The target is a glutathione S-transferase from Alphaproteobacteria.

Target sequence: MALTIYGSPRSRTMRTLWMAEELGIDYDHVSVNWDDPWLKTDEFLTINPAGAVPTIDHNGFGLGESLAINLYLAKTFSPPSGEGLYPSDPRVEANVWRWSLWAQQHLEPWVRRDGGKPVYSGATAGFALAEAHRELDRLDATLAARDWLAADRFTVADFNVACVLSPSRTPWLEMERHTPTAAWLERCYGRPAARSVRARFNAAPR

Starting minibinder sequence: GLTPAEEKRLQKKNQKVLAELAQELKDWLEANKGDPEAVAFYKEMIKQVEDAMKAGLNAKQLYDAGSRVIKKLAAFMIAKSN

Co-folded model of the target and the binder:
Amino acid sequence: MALTIYGSPRSRTMRTLWMAEELGIDYDHVSVNWDDPWLKTDEFLTINPAGAVPTIDHNGFGLGESLAINLYLAKTFSPPSGEGLYPSDPRVEANVWRWSLWAQQHLEPWVRRDGGKPVYSGATAGFALAEAHRELDRLDATLAARDWLAADRFTVADFNVACVLSPSRTPWLEMERHTPTAAWLERCYGRPAARSVRARFNAAPR
Amino acid sequence: GLTPAEEKRLQKKNQKVLAELAQELKDWLEANKGDPEAVAFYKEMIKQVEDAMKAGLNAKQLYDAGSRVIKKLAAFMIAKSN
């Protein structure tokens, strides 16, 4: 019935806002920064005990973790036929889970930024980038053989991995070395909803 | 295989990289001196890097030592963020 999305668009909450736009669903948006003390109040902790954003509240169901939220929304609002962002074939679905877990566990640590700033510097940045390249090489191998990660079309697997490889992160990753992944990312972020949500929320007043 | 000259060049390069890593870890130790858990962690990482630099390791072994330290650092940073 009602969906509320909590979090600033200048955070991982943009992933959730983009998913809602892809699904064409109505929502209320509460733009709150990750460090807002309200997130630690009983009011918010009842919705999400982790006190973090993005968080959704969907008809009293609170959920955190951006990639899990994307899986939930894609499954809940896709056609039961399995032709939407969330596939019904169990083997395709298993690869949706695998790519989502891989993105969070094996890619995110090396590409993430804290408060818009690099996590690593100097020699540590060199080692972290090497780890990122190792994981991107694995992604390249898949995308050299397939147009999409889990199915023969864009699914929430592509969505979740693309979220981790966001435009704020890719300038630091030497993406010219990763031609299949770079081309696939351009297809992901070239989608009408990706463009629309960025125009709506990233067109910050100067 | 690397030629002996290539091995020596890479060994020297990787020694320099580990020295820089040790210095960065020391800077983080100082920045976090009020947190006993972070102090213990950074001291241990510095020890591992400096021990590797003294162990007569070849280029690949030196690189692998740095790689192991960064993986532990990444895991520590994730744990601290929760």
């Amino acid at each position: 019935m009602a969906l509320t999305i909590y979090g600033s668009p200048r955070s991982r909450t943009m992933r959730t806002l983009w998913m809602a736009e892809e699904l064409g669903i109505d929502y209320d948006h509460v733009s709150v920064n990750w460090d807002d003390p309200w997130l630690k109040t009983d009011e918010f902790l009842t919705i999400n005990p982790a006190g973090a954003v993005p968080t959704i509240d969907h008809n009293g169901f609170g959920l955190g973790e951006s990639l899990a939220i994307n899986l939930y929304l894609a499954k809940t609002f896709s056609p039961p036929s399995g032709e939407g962002l969330y596939p019904s074939d169990p083997r395709v679905e298993a690869n949706v889970w695998r790519w989502s877990l891989w993105a969070q566990q094996h890619l995110e640590p090396w590409v993430r930024r804290d408060g818009g700033k690099p996590v690593y510097s100097g020699a540590t940045a060199g080692f972290a980038l090497a780890e990122a390249h190792r994981e991107l090489d694995r992604l390249d191998a898949t995308l050299a053989a397939r147009d999409w990660l889990a199915a023969d079309r864009f699914t929430v697997a592509d969505f979740n991995v693309a979220c981790v490889l966001s435009p704020s992160r890719t300038p630091w990753l030497e993406m010219e070395r990763h031609t299949p992944t770079a081309a696939w990312l351009e297809r992901c972020y070239g989608r009408p909803a990706a463009r629309s949500v960025r125009a709506r929320f990233n067109a910050a007043p100067r | 295989g690397l030629t002996p000259a290539e091995e020596k060049r890479l060994q020297k390069k990787n020694q320099k990289v580990l020295a820089e890593l040790a210095q960065e870890l020391k800077d983080w130790l100082e920045a976090n001196k009020g947190d006993p858990e972070a102090v213990a962690f950074y001291k241990e990482m510095i020890k591992q890097v400096e021990d590797a630099m003294k162990a007569g390791l070849n280029a690949k072994q030196l690189y692998d030592a740095g790689s192991r330290v960064i993986k532990k650092l990444a895991a520590f940073m994730i744990a601290k963020s929760n």

All structures and binding outcomes described here come from computation, not experiment.

The first mutant combines Met77Glu and Lys80Arg in helix 3 of the binder. Met77 rests against target Val119, while Lys80 has no stable partner. Here is what the pair does to this binder: it sharply lowers predicted affinity. Glu77 only grazes target Arg112 and Arg80 stays unengaged, although binder Trp28 now meets target Tyr120. Losing a hydrophobic contact without gaining a firm charge pair may be the cost. The starting design remains the current lead.

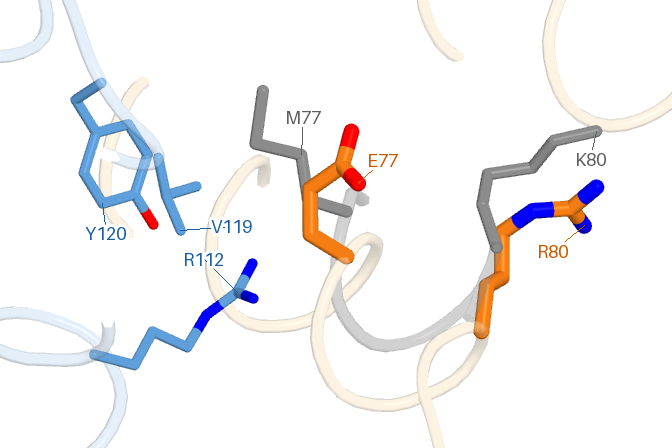
Met77Glu and Lys80Arg with target Arg112, Val119 and Tyr120; old side chains are gray, new ones orange and target residues blue. Each close-up shows one of several predicted models, with close polar atoms joined by dashes; the discussion ignores those that don't recur across predictions.

The next mutant carries Trp28Ala in helix 1 and Ile70Phe in helix 3. Trp28 brushes target Val119, and Ile70 lies against target Tyr120, Thr124 and Phe127. With both in place, predicted binding rises, and this becomes the current lead. Phe70 keeps those partners and adds target Trp110 and Ala128, while Ala28 makes no lasting contact. Binder Ser67 gains target Phe127, and binder Lys71 moves from target Trp110 to Glu131. The ring probably fills this aromatic patch better, though its effect is not isolated.

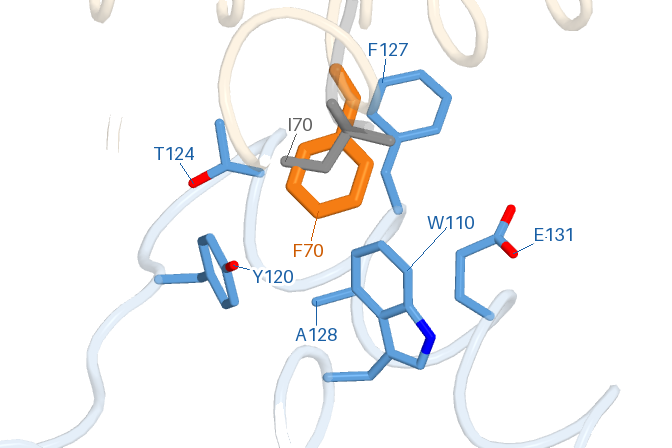
Ile70Phe with target Trp110, Tyr120, Thr124, Phe127, Ala128 and Glu131.

Leu21Ala and Gly66Ala change residues that lightly touch target Phe127; Leu21, in helix 1, also skims target Ala123 and Thr124. With these applied, binding is expected to be greatly reduced, and neither is kept. The mutant has no reliable bound arrangement. Such light contacts explain little, but Leu21 may support the packing of the binder's own helices.

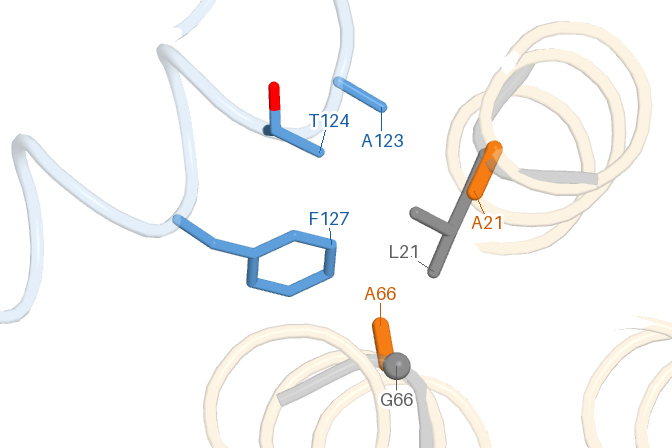
Leu21Ala and Gly66Ala, overlaid on the earlier pose, with target Ala123, Thr124 and Phe127.

Glu24Pro is paired with Tyr63Phe. In helix 1, Glu24 sits against target Gly122 and Ala123 and hydrogen-bonds to Thr124 and the Ala123 backbone; in helix 3, Tyr63 contacts target Phe127. The effect on this binder is a large drop in predicted affinity, so the current lead stands. Pro24 merely rests on target Thr124, Phe63 retains target Phe127, and binder Met77 loses contact with target Tyr120. The missing hydrogen bonds and proline's tendency to distort helices are plausible causes.

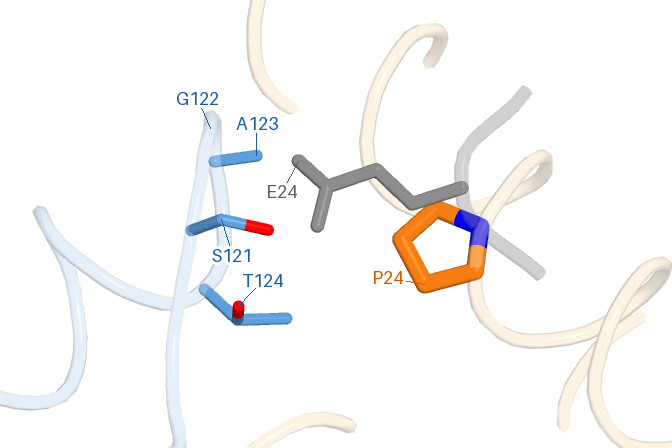
Glu24Pro with target Ser121, Gly122, Ala123 and Thr124.

Ser67Leu and Leu73Asp both lie in helix 3, where Ser67 meets target Phe127 and Leu73 just reaches target Thr124. With them in place, modelled binding falls steeply, and both are discarded. The binder can no longer be placed with confidence. Crowding at position 67 or a poorly accommodated charge at 73 could be responsible.

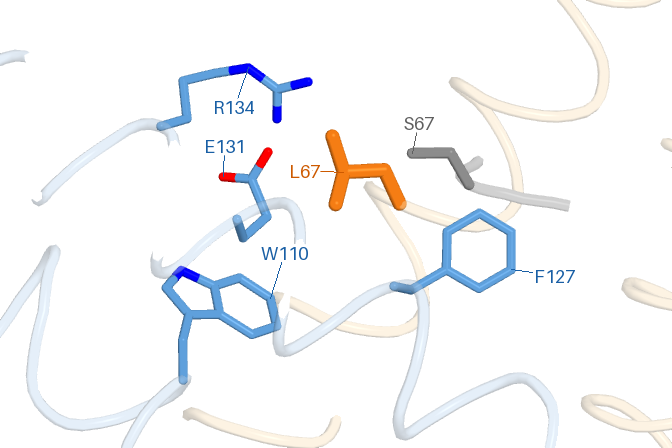
Ser67Leu with target Trp110, Phe127, Glu131 and Arg134.

Leu21Gly and Leu73Lys replace two leucines at the edge of the interface, both grazing target Thr124. With these applied, predicted binding is much reduced, and the current lead is unchanged. No dependable complex emerges. Glycine removes a side chain and favors helix fraying, while lysine puts charge at a hydrophobic position, so either may unsettle the binder's fold.

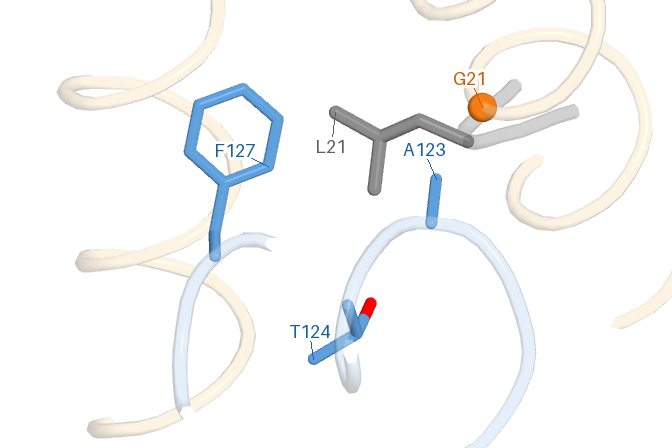
Leu21Gly with target Ala123, Thr124 and Phe127.

Leu73Gln is tested with Met77Glu. In the current lead, Leu73 skims target Thr124 and Met77 lies on target Tyr120. Here is what this combination does: it raises predicted affinity, and both mutations are carried forward. The binder shifts, Glu77 forms a salt bridge with target Arg112, and Gln73 lightly touches target Arg112 and Tyr120. Binder Val17 and Glu20 engage target Ala123, binder Glu24 trades its bond to the Ala123 backbone for one to target Ser121, and binder Phe70 loses target Ala128. Since Glu77 formed no bridge in the first mutant, neutral Gln73 or the intervening mutations may permit a pose that lets the charges pair.

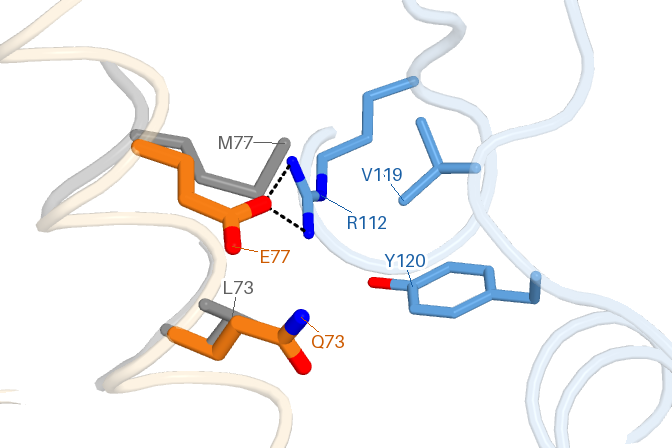
Met77Glu and Leu73Gln with target Arg112, Val119 and Tyr120, the old binder overlaid on the new pose.

Lys16Trp alters a helix 1 residue that brushes target Ala123, and Asn82Met alters the binder's terminal residue, which grazes target Ser11, Arg12 and Val53. With the two in place, computed binding falls, and neither is retained. Neither new side chain finds a steady partner. The pose shifts, and binder Glu24 leaves target Ser121 for Gly122 and Ala123, while binder Val17 loses target Ala123. The added hydrophobic bulk apparently finds nowhere to settle.

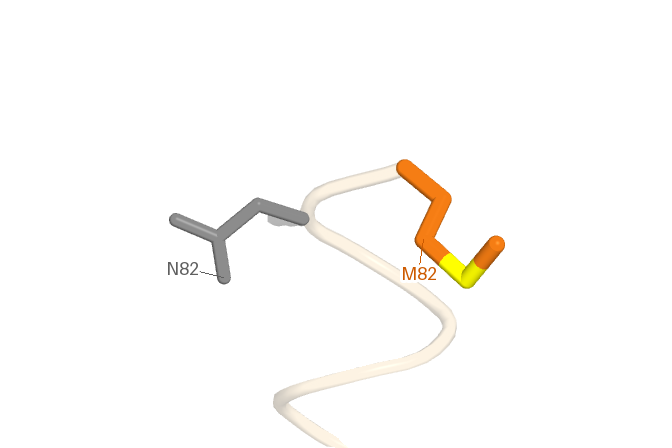
Asn82Met, the old binder overlaid on the new pose, with no target residue near enough to draw.

Gly66Met comes with Lys80Arg. Gly66 now has no consistent contact, and Lys80 just reaches target Trp34. With both applied, binding is predicted to be enhanced, making this the current lead. Met66 settles against target Phe127, while Arg80 still only brushes target Trp34. Binder Lys16 and Asn82 gain target Ala123 and Ser11, respectively, and binder Ser67 loses target Phe127. Methionine covering that aromatic ring is a likely benefit, although an arginine contribution cannot be excluded.

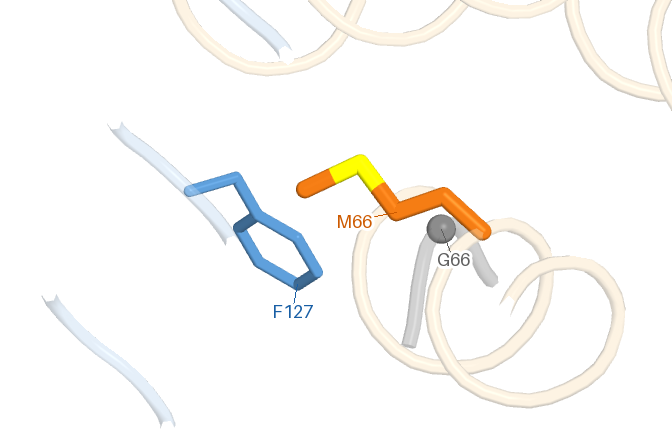
Gly66Met with target Phe127.

Phe70Ile and Ala74Asp sit a helical turn apart. Phe70 contacts target Trp110, Tyr120, Thr124 and Phe127, and Ala74 fits against target Pro109 and Arg112. Together they lower predicted affinity severely and are set aside. No convincing pose is found. Isoleucine was compatible with a bound pose in the starting design, so suspicion falls more on aspartate, which forces a charge into a close-fitting site.

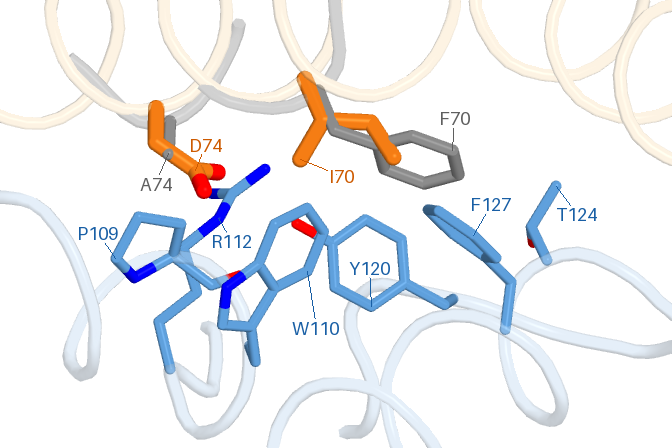
Phe70Ile and Ala74Asp, overlaid on the earlier pose, with target Pro109, Trp110, Arg112, Tyr120, Thr124 and Phe127.

Another mutant joins Glu24Lys with Ile78Glu. Glu24 hydrogen-bonds to target Ser121 and Thr124, while Ile78, late in helix 3, lies against target Arg12, Glu108 and Arg112. With these in place, predicted binding falls far below that of the current lead, which stays. Lys24 keeps a bond to target Ser121 but loses that residue's backbone and Thr124. Glu78 forms a salt bridge with target Arg12 yet sits near target Glu108. Repulsion and lost hydrogen bonds probably outweigh the new bridge.

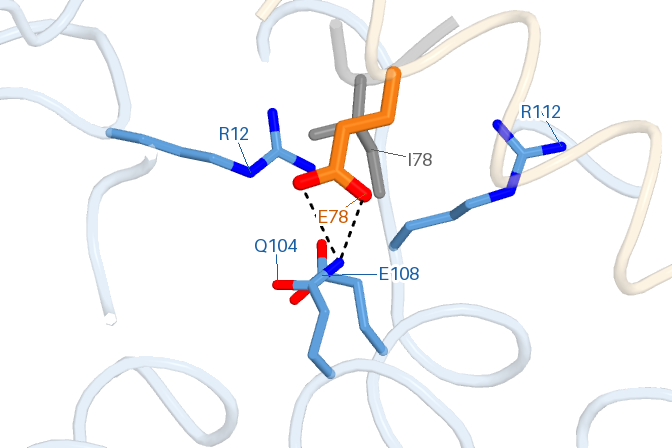
Ile78Glu with target Arg12, Gln104, Glu108 and Arg112.

Phe70Tyr is combined with Lys71Arg. Phe70 occupies the aromatic patch, and Lys71 hydrogen-bonds to target His106 while lying across Pro109 and Trp110. With both applied, binding is expected to be strongly reduced, and they are dropped. Tyr70 preserves the ring's contacts and adds a bond to the backbone of target Thr124. Arg71 exchanges the lysine's contacts for a bond to the backbone of target Gln105. That lost packing, or the cost of burying a hydroxyl, may explain the decline.

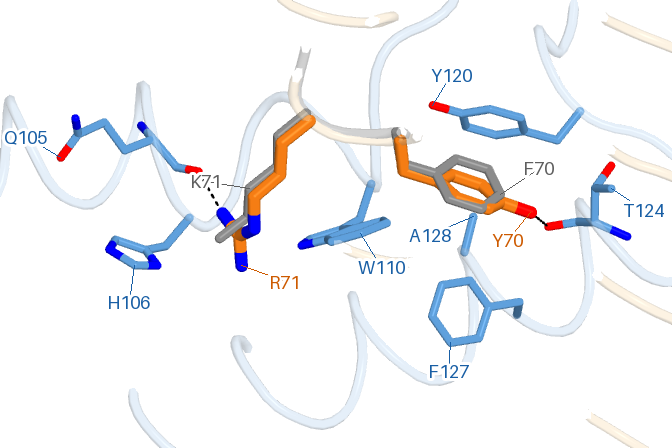
Phe70Tyr and Lys71Arg with target Gln105, His106, Trp110, Tyr120, Thr124 and Phe127.

Tyr63Phe returns alongside Phe70Asp. Tyr63 now contacts target Phe127 and hydrogen-bonds to Glu131, while Phe70 sits among target Trp110, Tyr120 and Phe127. Here is what these mutations do: they greatly lower modelled affinity, leaving the current lead in place. The bound arrangement becomes uncertain. A short, charged aspartate is probably a poor match for the aromatic patch, and Phe63 lacks the hydroxyl needed to bond with target Glu131.

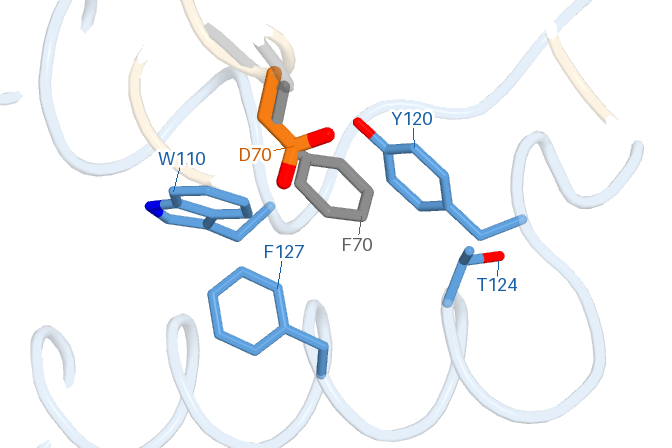
Phe70Asp, overlaid on the earlier pose, with target Trp110, Tyr120, Thr124 and Phe127.

Lys71Gly and Glu77Arg change the binder's partner for target His106, Pro109 and Trp110 and its salt-bridge partner for target Arg112, respectively. With the pair in place, predicted binding falls sharply, and neither is adopted. No trustworthy pose remains. Glycine cannot supply the lysine's contacts, and Arg77 would presumably repel target Arg112.

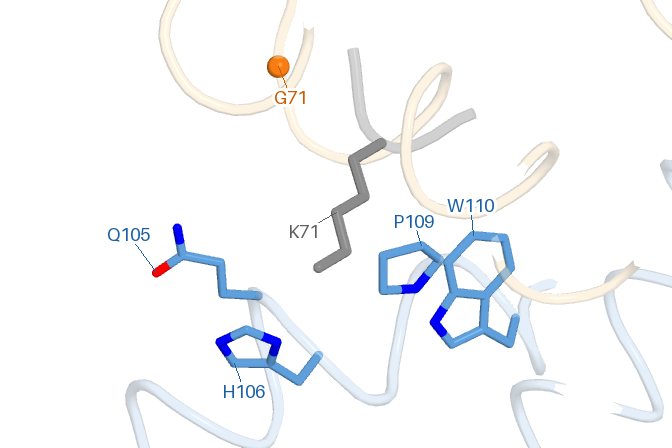
Lys71Gly, overlaid on the earlier pose, with target Gln105, His106, Pro109 and Trp110.

Glu20Thr is tested with Gln73Asp. Glu20 rests on target Ala123 and bonds to its backbone, while Gln73 grazes target Arg112 and Tyr120. With these applied, computed binding is heavily reduced, and the current lead holds. Thr20 only skims target Ser121 and Thr124. Asp73 gains a salt bridge with target Arg112 and a hydrogen bond to Tyr120, but binder Glu77 now lies near target Asp114, and binder Ile78 loses target Arg12 and Arg112. A looser helix 1 and crowded negative charge may outweigh the new bonds.

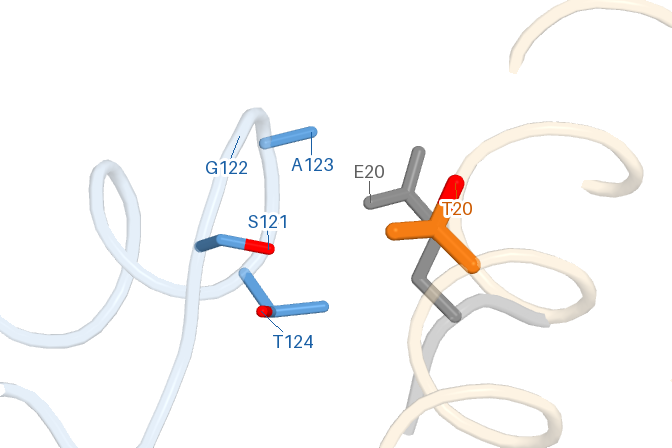
Glu20Thr with target Ser121, Gly122, Ala123 and Thr124.

The best design overall carries Trp28Ala, Gly66Met, Ile70Phe, Leu73Gln, Met77Glu and Lys80Arg. It is predicted to bind far better than the starting design, with a confidently modelled interface.

Final sequence: GLTPAEEKRLQKKNQKVLAELAQELKDALEANKGDPEAVAFYKEMIKQVEDAMKAGLNAKQLYDAMSRVFKKQAAFEIARSN

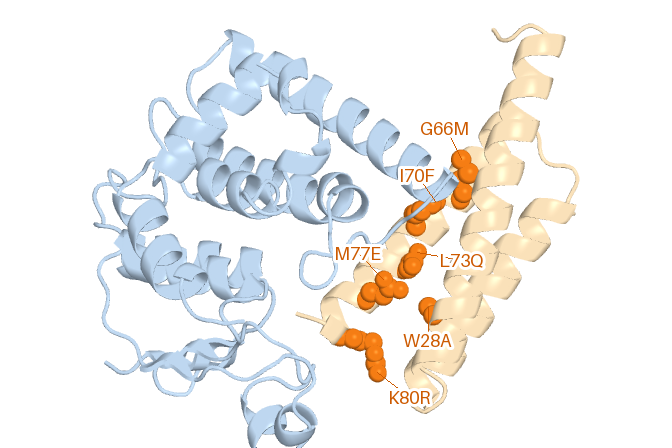
The final complex, with the target pale blue, the binder pale orange and side chains that differ from the start as orange spheres.

For this target, the predictions favor a hydrophobic center on binder helix 3: phenylalanine at 70 among target Trp110, Tyr120 and Phe127, with methionine at 66 and tyrosine at 63 also covering Phe127. Further along, they favor lysine at 71 against target His106, Pro109 and Trp110, a small alanine at 74, isoleucine at 78, and glutamate at 77 paired with target Arg112, accompanied by neutral glutamine at 73. On helix 1, they favor keeping Leu21, with glutamates at 20 and 24 to hydrogen-bond to the target's Ser121 to Thr124 stretch.

The predictions disfavor mutants with charge at binder positions 73, 74 or 78, a smaller or more polar residue at 70, a shortened side chain at 21, proline or lysine at 24, glycine or arginine at 71, or arginine at 77. They also suggest that a new salt bridge may not pay when it brings like charges together or displaces packing. Because all mutations were made in pairs, these single-position preferences remain inferences.